# Mutating a nanobody against a MoaD/ThiS family protein

The target is a MoaD/ThiS family protein from a Thorarchaeota archaeon.

Target sequence (possibly one domain of the protein): MSVTIILRGSIAVHVKLSRYDVEIGDDTILREVLQTLVGKFTEIQHFWSTPDLIDRDTLVLLNETDIGLTGGLDSKVSQGDIIIILPLVHGG

Starting nanobody, the binder (both chains numbered sequentially): QVQLVESGGGLVQAGDSLRLSCAASGLSISTYIMGWFRQAPGREREFVASIYRDKVLDYGTDSVKGRFAISRDNAKNTMYLQMNSLKPEDTAVYYCAAEGILSPEQGYEYWGQGTQVTVSS

Here is the predicted structure of the unmutated complex.
């Protein structure tokens, strides 16, 4: 079972791929997916070392829905889910 | 049939403000990354700002940041660019564009025809 992570915006020019597949098991939550992402892909780890930093700095969508509406980093994930990471401008 | 139509351009004095509008039909702006670009004569088209839903994603340069504000009204299916403290170097044709969220490799798929902004000193 796997989910797809799509990186958008300015960070996409600094990484090798715009799409990443992450293997999941039963009862997997988004925090665990993001932990795998930053741990497995060195180019990602240079920007964010933890799921909390990703959540702080980006808009995270689970199947085009803001994770704030699905449980934040505790959101449940399933086979074939698409996670989009959109870096945000902080401040003006 | 998708259309993006810019309006609100014109001739203004340095220091003035303008608000550009981008009215969309044939697509819902709530499902696209929406962007503003500009092109001055003899120069390459340059990115100005982008927005997804109610979140500003980026501004193209420091000179634009703080003077320009991108926004949208989903009920009117319209994106805006508020341009304050205009300078002669802001003179350009301004374009709105739309990019799909799921296919980053495609870039901006739909473009408006542009609206001229001219800032005199």
């Amino acid at each position: 079972m796997s989910v797809t992570i799509i990186l958008r915006g300015s960070i996409a020019v600094h990484v090798k791929l715009s799409r990443y597949d992450v293997e999941i098991g039963d009862d997997t939550i988004l925090r665990e997916v993001l932990q795998t992402l930053v741990g497995k892909f060195t180019e990602i780890q240079h920007f964010w070392s933890t799921p909390d930093l990703i959540d702080r700095d980006t808009l995270v969508l689970l199947n085009e829905t803001d994770i704030g509406l699905t449980g934040g980093l505790d959101s449940k994930v399933s086979q074939g889910d698409i996670i989009i990471i959109l870096p945000l401008v902080h401040g003006g | 049939q998708v259309q993006l139509v810019e309006s609100g351009g014109g001739l203004v004095q340095a220091g003035d403000s303008l608000r550009l509008s981008c009215a969309a039909s044939g697509l819902s702006i709530s499902t696209y990354i929406m962007g503003w670009f500009r092109q001055a004569p003899g120069r390459e088209r340059e990115f100005v700002a982008s927005i997804y839903r109610d979140k500003v994603l980026d501004y193209g340069t420091d000179s634009v940041k703080g003077r320009f504000a991108i926004s949208r009204d989903n009920a009117k299916n319209t994106m805006y660019l508020q341009m304050n403290s205009l300078k002669p170097e802001d003179t350009a044709v301004y374009y709105c564009a739309a990019e799909g969220i799921l296919s980053p490799e495609q870039g901006y798929e739909y473009w408006g025809q542009g609206t001229q902004v001219t800032v005199s000193s």

All structures and outcomes here are computed, and none has been confirmed by experiment.

## Step 1: Position 57

What happens on mutating the binder's leucine 57 to phenylalanine, in CDR2?

Result: The variant scores far below the template, the best design so far. Leu57 packs against the target's Leu86, whereas the phenylalanine variant cannot be placed reliably. Both side chains are hydrophobic, so the rigid ring may simply fit poorly.

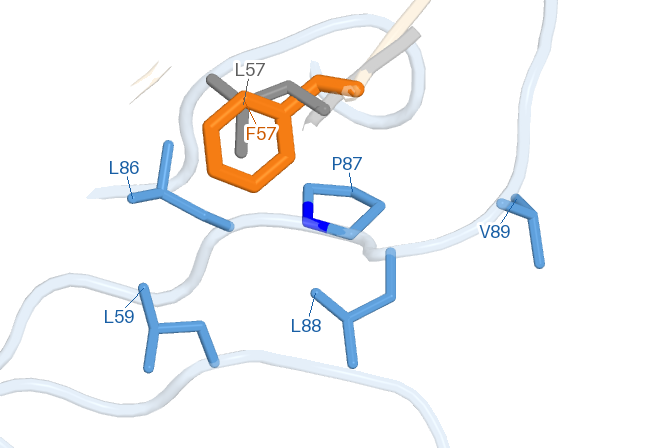
Leucine 57 to phenylalanine near target Leu86, with the old side chain gray, the new one orange and target residues blue. Here and below, any dashes link polar atoms that lie close in one sampled model; the text goes by what most predictions agree on, which may be fewer bonds.

## Step 2: Position 55

What comes of changing lysine 55 to proline, also in CDR2?

Result: Predicted affinity falls sharply. Lys55 lies against the target's Leu88, and with proline the binding pose becomes uncertain. Proline removes the long side chain and restricts the backbone, and either could be responsible.

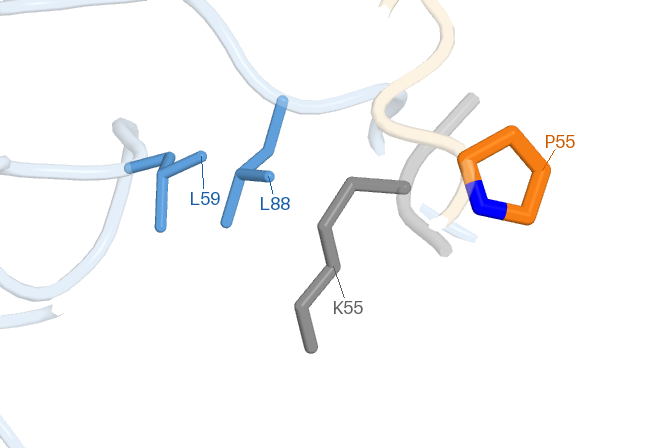
Lysine 55 to proline, with target Leu59 and Leu88.

## Step 3: Position 57

How does mutating leucine 57 to asparagine compare?

Result: It underperforms in silico, and no dependable pose emerges. Asparagine is close to leucine in size, but its polar amide is probably a poor partner for the target's Leu86.

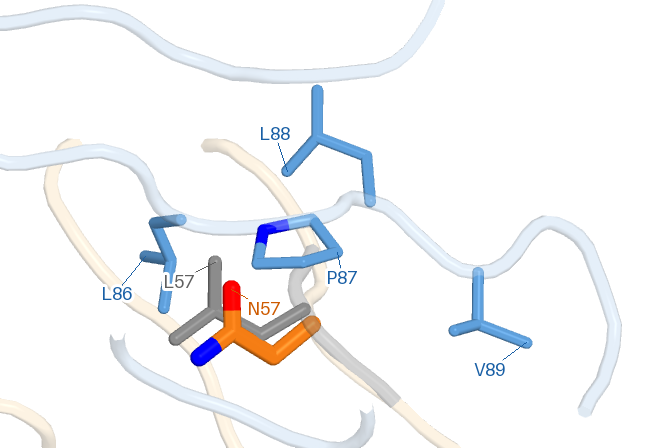
Leucine 57 to asparagine, with target Leu86 through Val89.

## Step 4: Position 103

In CDR3, what is the effect of serine 103 to tyrosine?

Result: The variant scores level with the template, which is retained. Both residues only graze the target's Arg8 and Arg19, so the added ring appears to find little to engage.

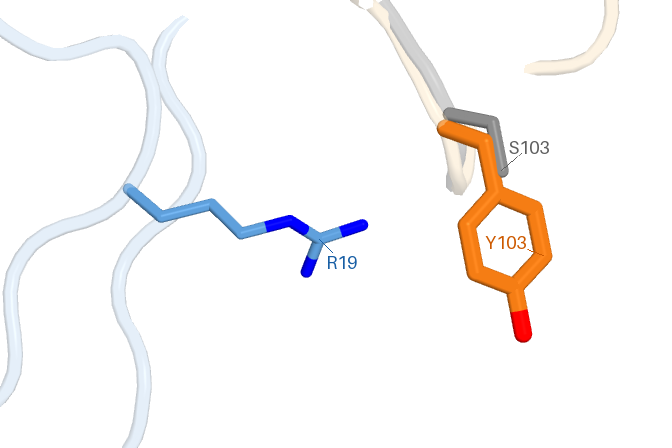
Serine 103 to tyrosine, with target Arg19.

## Step 5: Position 106

What follows from mutating glutamine 106 to proline in CDR3?

Result: Predicted affinity rises, and this variant becomes the template. Gln106 has no lasting contact, while proline rests against the target's Arg8, Ala12 and Ser18.

The backbone hydrogen bond to target Arg8 passes from the binder's Ile101 to its Ser103, and binder Pro104 leaves target Ile6 and Arg8. Binder Ile33 gains packing on target Leu86, and Leu57 forms a backbone hydrogen bond with target Val89. Proline may help both by packing and by setting the loop's shape.

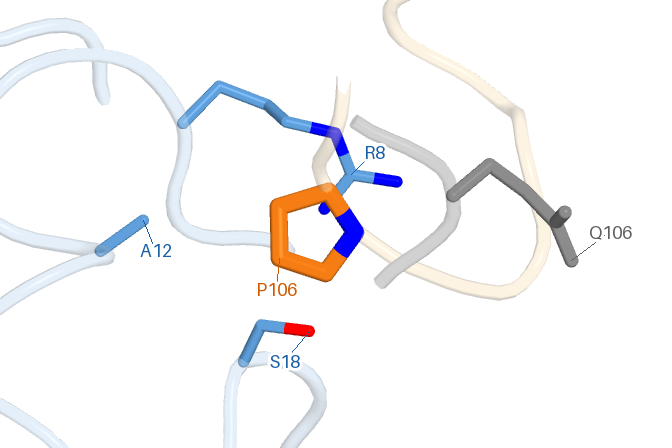
Glutamine 106 to proline near target Arg8, Ala12 and Ser18, with the old binder laid onto the new pose.

## Step 6: Position 106

And what about proline 106 to phenylalanine?

Result: The variant scores far below the template and has no trustworthy pose. A large aromatic ring may not fit where proline meets the target's Arg8, Ala12 and Ser18, and the backbone loses proline's restraint.

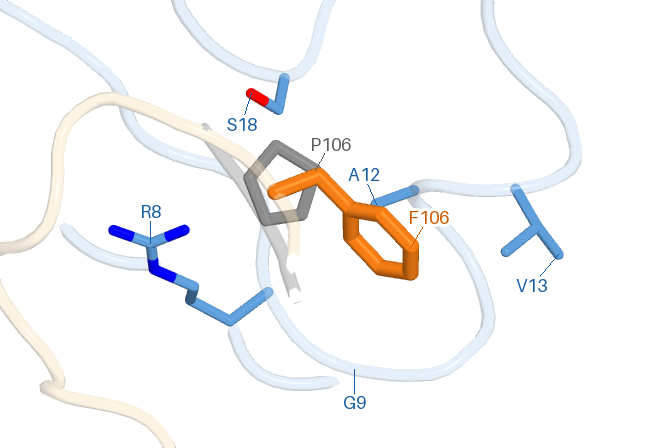
Proline 106 to phenylalanine, with target Arg8, Ala12 and Ser18.

## Step 7: Position 105

How does the binder respond to glutamate 105 to isoleucine in CDR3?

Result: Predicted affinity drops. In this template Glu105 only brushes the target's Arg8, as does isoleucine. The binder's Ile101 regains its backbone hydrogen bond to Arg8, but Pro106 comes away from target Arg8 and Ser18, which suggests an indirect cost through the loop.

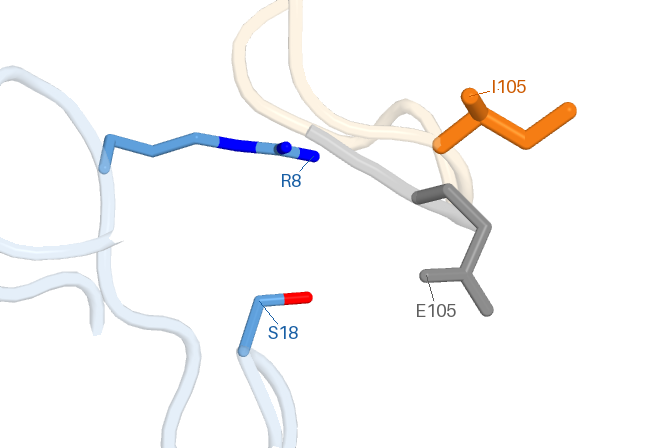
Glutamate 105 to isoleucine, with target Arg8 and Ser18.

## Step 8: Position 101

What does mutating isoleucine 101 to leucine do in CDR3?

Result: It outperforms the template in silico and is carried forward. Isoleucine packs on the target's Ile84, while leucine also reaches Arg8 and Leu86. Branching farther from the backbone seems to suit this largely hydrophobic strand surface.

The binder's Ser103 adds a hydrogen bond to target Arg8, although its Ile33, Lys55 and Leu57 lose packing on target Arg8, Leu88 and Leu86, respectively.

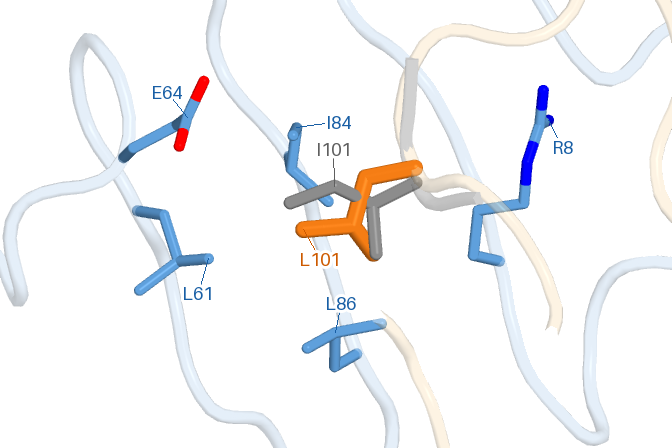
Isoleucine 101 to leucine, with target Arg8, Ile84 and Leu86.

## Step 9: Position 104

What is the outcome of proline 104 to leucine in CDR3?

Result: This variant scores below the template. Both residues make only glancing contact with the target's Arg8 and Arg19, and leucine also skims Ser18. The contacts do not explain the decline.

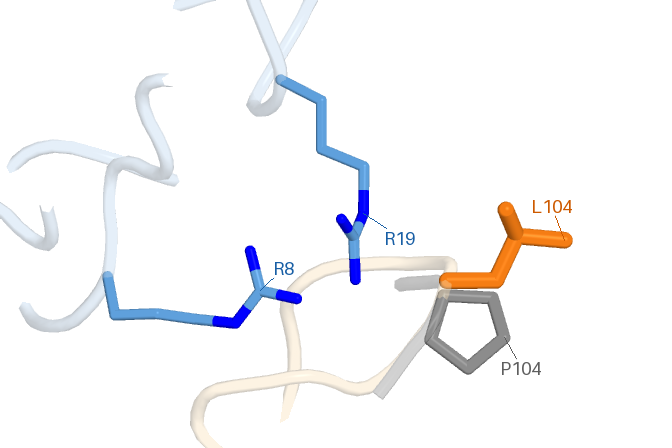
Proline 104 to leucine, with target Arg8 and Arg19.

## Step 10: Position 52

Back in CDR2, what comes of tyrosine 52 to asparagine?

Result: Predicted affinity falls steeply, and the pose is no longer well defined. Tyrosine covers the target's Leu59, Leu61 and Leu86, a greasy patch that small, polar asparagine is probably unable to bury.

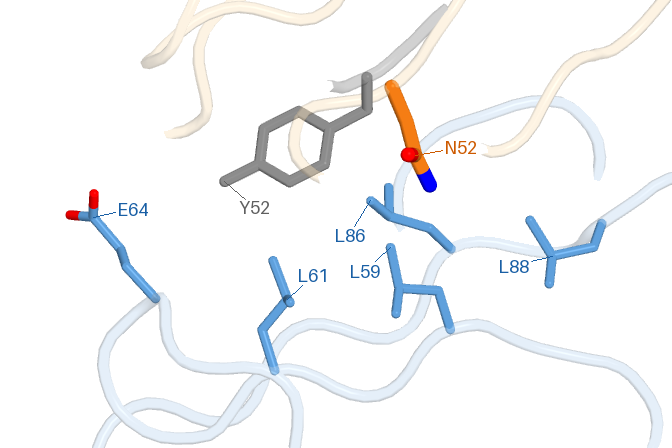
Tyrosine 52 to asparagine near target Leu59, Leu61 and Leu86, with the variant laid onto the earlier design's pose.

## Step 11: Position 101

How does leucine 101 to tyrosine fare?

Result: It underperforms in silico by a wide margin, with no reliable placement on the target. The space leucine fills among the target's Arg8, Ile84 and Leu86 may be too tight for a ring bearing a hydroxyl.

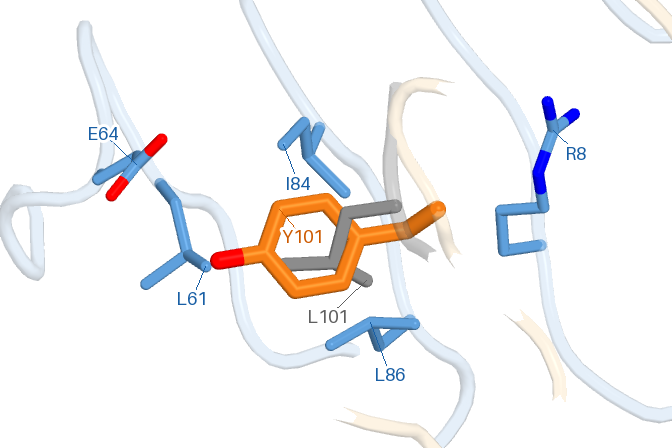
Leucine 101 to tyrosine, with target Arg8, Ile84 and Leu86.

## Step 12: Position 106

What happens with proline 106 to glutamate?

Result: The variant scores far below the template. Glutamate touches and hydrogen-bonds to the target's Ser18 but lacks proline's packing on Arg8 and Ala12. Binder Ser103 also loses a hydrogen bond to target Arg8. Renewed packing by binder Ile33 and Leu57 does not compensate, consistent with a need for proline's compact, rigid ring.

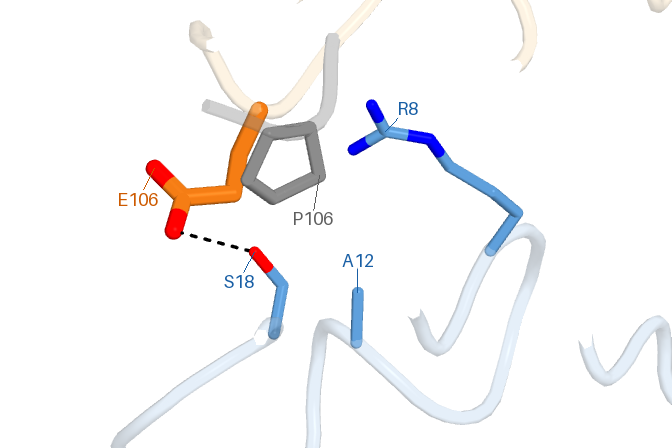
Proline 106 to glutamate, with target Arg8, Ala12 and Ser18.

## Step 13: Position 58

What is the effect of aspartate 58 to glutamate in CDR2?

Result: Predicted affinity rises, making this the new template. Aspartate lies against the target's Val89. Glutamate, one carbon longer, packs on Ser10 and Pro87 and hydrogen-bonds to both the side chain and backbone of Ser10. The charge is unchanged, so reach is the likely advantage.

The binder's Val56 gains a backbone hydrogen bond with target Val89, Lys55 returns to target Leu88, and Ile33 shifts from target Leu86 to Arg8. Binder Tyr52 loses its contact with target Leu59, and Ser103 a hydrogen bond to Arg8.

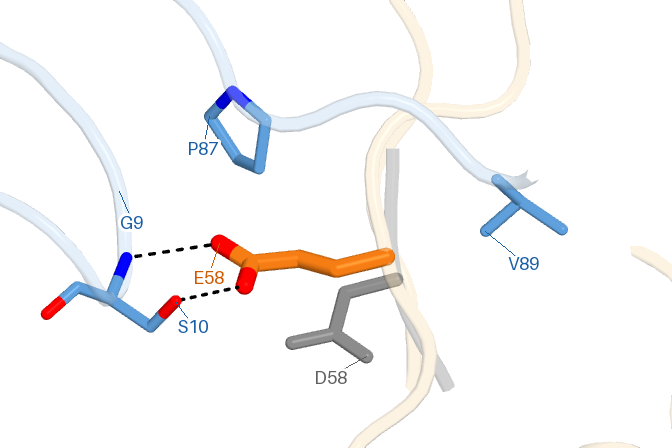
Aspartate 58 to glutamate, with target Ser10, Pro87 and Val89.

## Step 14: Position 101

What does leucine 101 to glutamine bring?

Result: The variant scores far below the template. Glutamine keeps the backbone hydrogen bond that leucine now makes to the target's Arg8, along with packing on Ile84, but loses Leu86. Placing an amide against this nonpolar surface is probably costly.

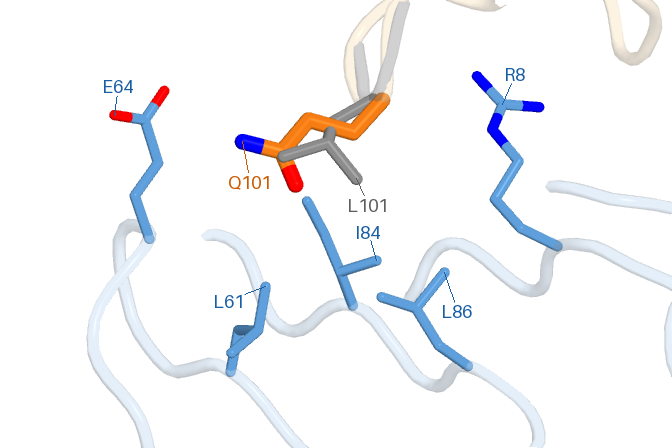
Leucine 101 to glutamine, with target Arg8, Ile84 and Leu86.

## Step 15: Position 58

How does glutamate 58 to glycine compare?

Result: It underperforms in silico. Glycine gives up the hydrogen bonds to the target's Ser10 and only grazes Val89 and Gly92. Binder Lys55 and Val56 also let go of target Leu88 and Val89. New contacts from binder Ile33 and Glu99 apparently cannot replace this anchoring.

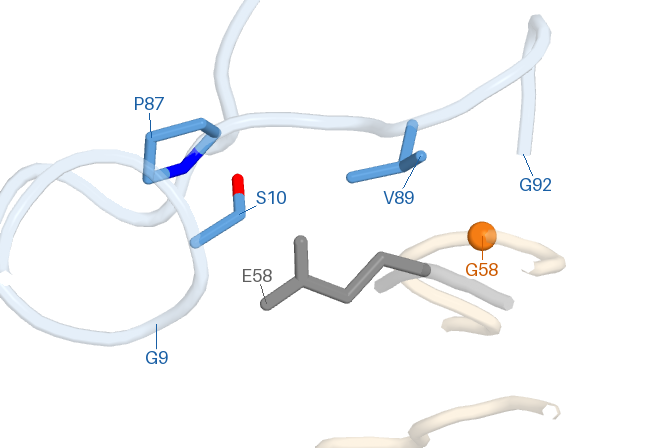
Glutamate 58 to glycine, with target Ser10, Val89 and Gly92.

## Step 16: Position 57

What follows from leucine 57 to valine?

Result: Predicted affinity falls a long way. In this template, leucine packs on the target's Leu86 and Pro87 and pairs its backbone with Leu88 and Val89. Valine keeps only the Leu86 and Val89 contacts, while binder Val56 and Glu58 lose hold of target Val89 and Pro87, respectively. Hydrophobicity alone seems insufficient without leucine's length and shape.

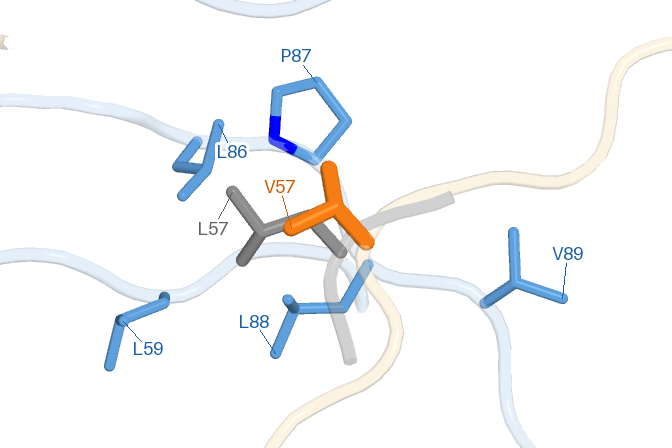
Leucine 57 to valine, with target Leu86 through Val89.

## Step 17: Position 104

What about proline 104 to arginine?

Result: Predicted affinity is essentially unchanged, and the template stays. Proline now skims the target's Ser18 and Arg19, and arginine skims only Arg19, while binder Ser103 gains a hydrogen bond to target Arg8. These contacts leave it unclear why arginine is tolerated where leucine is not.

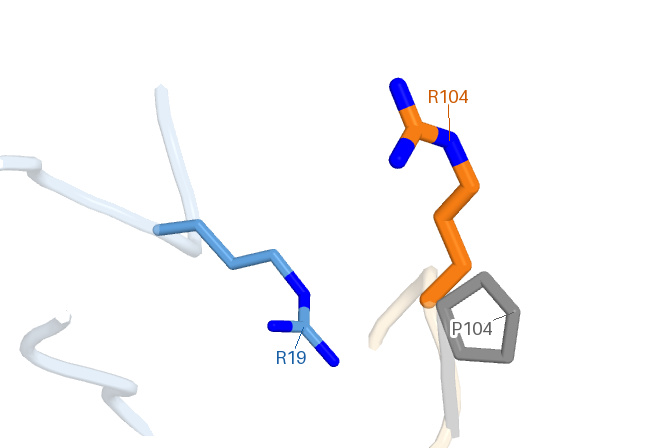
Proline 104 to arginine, with target Arg19.

## Step 18: Position 57

How does the binder respond to leucine 57 to glutamate?

Result: The variant scores far below the template. Glutamate holds none of leucine's contacts with the target's Leu86 through Val89, and binder Val56 detaches too. Binder Lys55 trades target Leu88 for a salt bridge with Asp66. A charge beside this nonpolar stretch likely disfavors the backbone pairing.

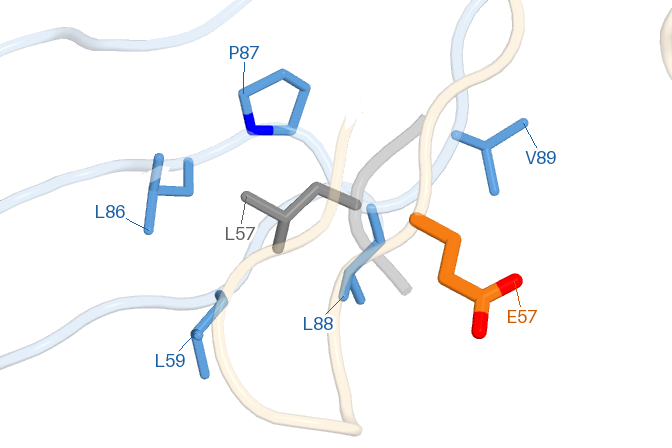
Leucine 57 to glutamate, with target Leu86 through Val89.

## Step 19: Position 58

What comes of glutamate 58 to serine?

Result: Predicted affinity falls. Serine can hydrogen-bond, but it appears too short to reach the target's Ser10 and makes no persistent contact. As with glycine, binder Lys55 and Val56 release target Leu88 and Val89, and added packing elsewhere does not make up the difference.

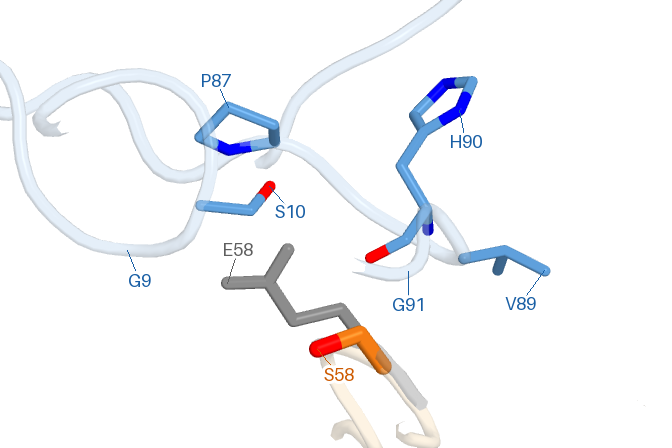
Glutamate 58 to serine, with target Ser10, Pro87 and Val89.

## What does this target want from a binder?

The best design combines glutamine 106 to proline, isoleucine 101 to leucine and aspartate 58 to glutamate. It scores far above the starting nanobody, with moderate confidence in its predicted interface.

Final sequence: QVQLVESGGGLVQAGDSLRLSCAASGLSISTYIMGWFRQAPGREREFVASIYRDKVLEYGTDSVKGRFAISRDNAKNTMYLQMNSLKPEDTAVYYCAAEGLLSPEPGYEYWGQGTQVTVSS

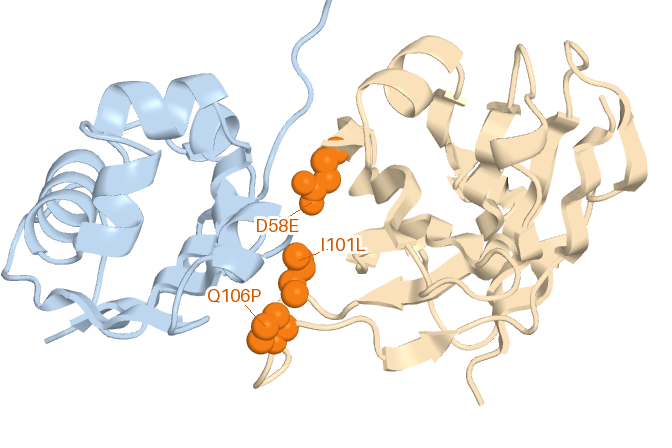
The final complex, with the target pale blue, the binder pale orange and side chains that differ from the start as orange spheres.

The predictions favor well-fitted hydrophobic side chains over the target's Leu61, Ile84, Leu86 and Pro87: an aromatic ring at binder position 52 and leucine at both 57 and 101. In CDR2, they favor backbone pairing with target Leu88 and Val89, lysine over proline at 55, and a glutamate at 58 long enough to hydrogen-bond with target Ser10.

In CDR3, they favor proline at 106, beside target Ser18. The loop also holds target Arg8 and Arg19 through backbone hydrogen bonds and a salt bridge from Glu99 to Arg8, while its Leu102 packs on target Ile82, though positions 99 and 102 are untested. Position 103 tolerates tyrosine and 104 tolerates arginine, without gain.

The predictions argue against polar or aromatic replacements at binder positions 57 and 101, shorter side chains at 52, 57 and 58, and giving up Pro106. Even beside the main contacts, leucine at 104 and isoleucine at 105 lower predicted affinity.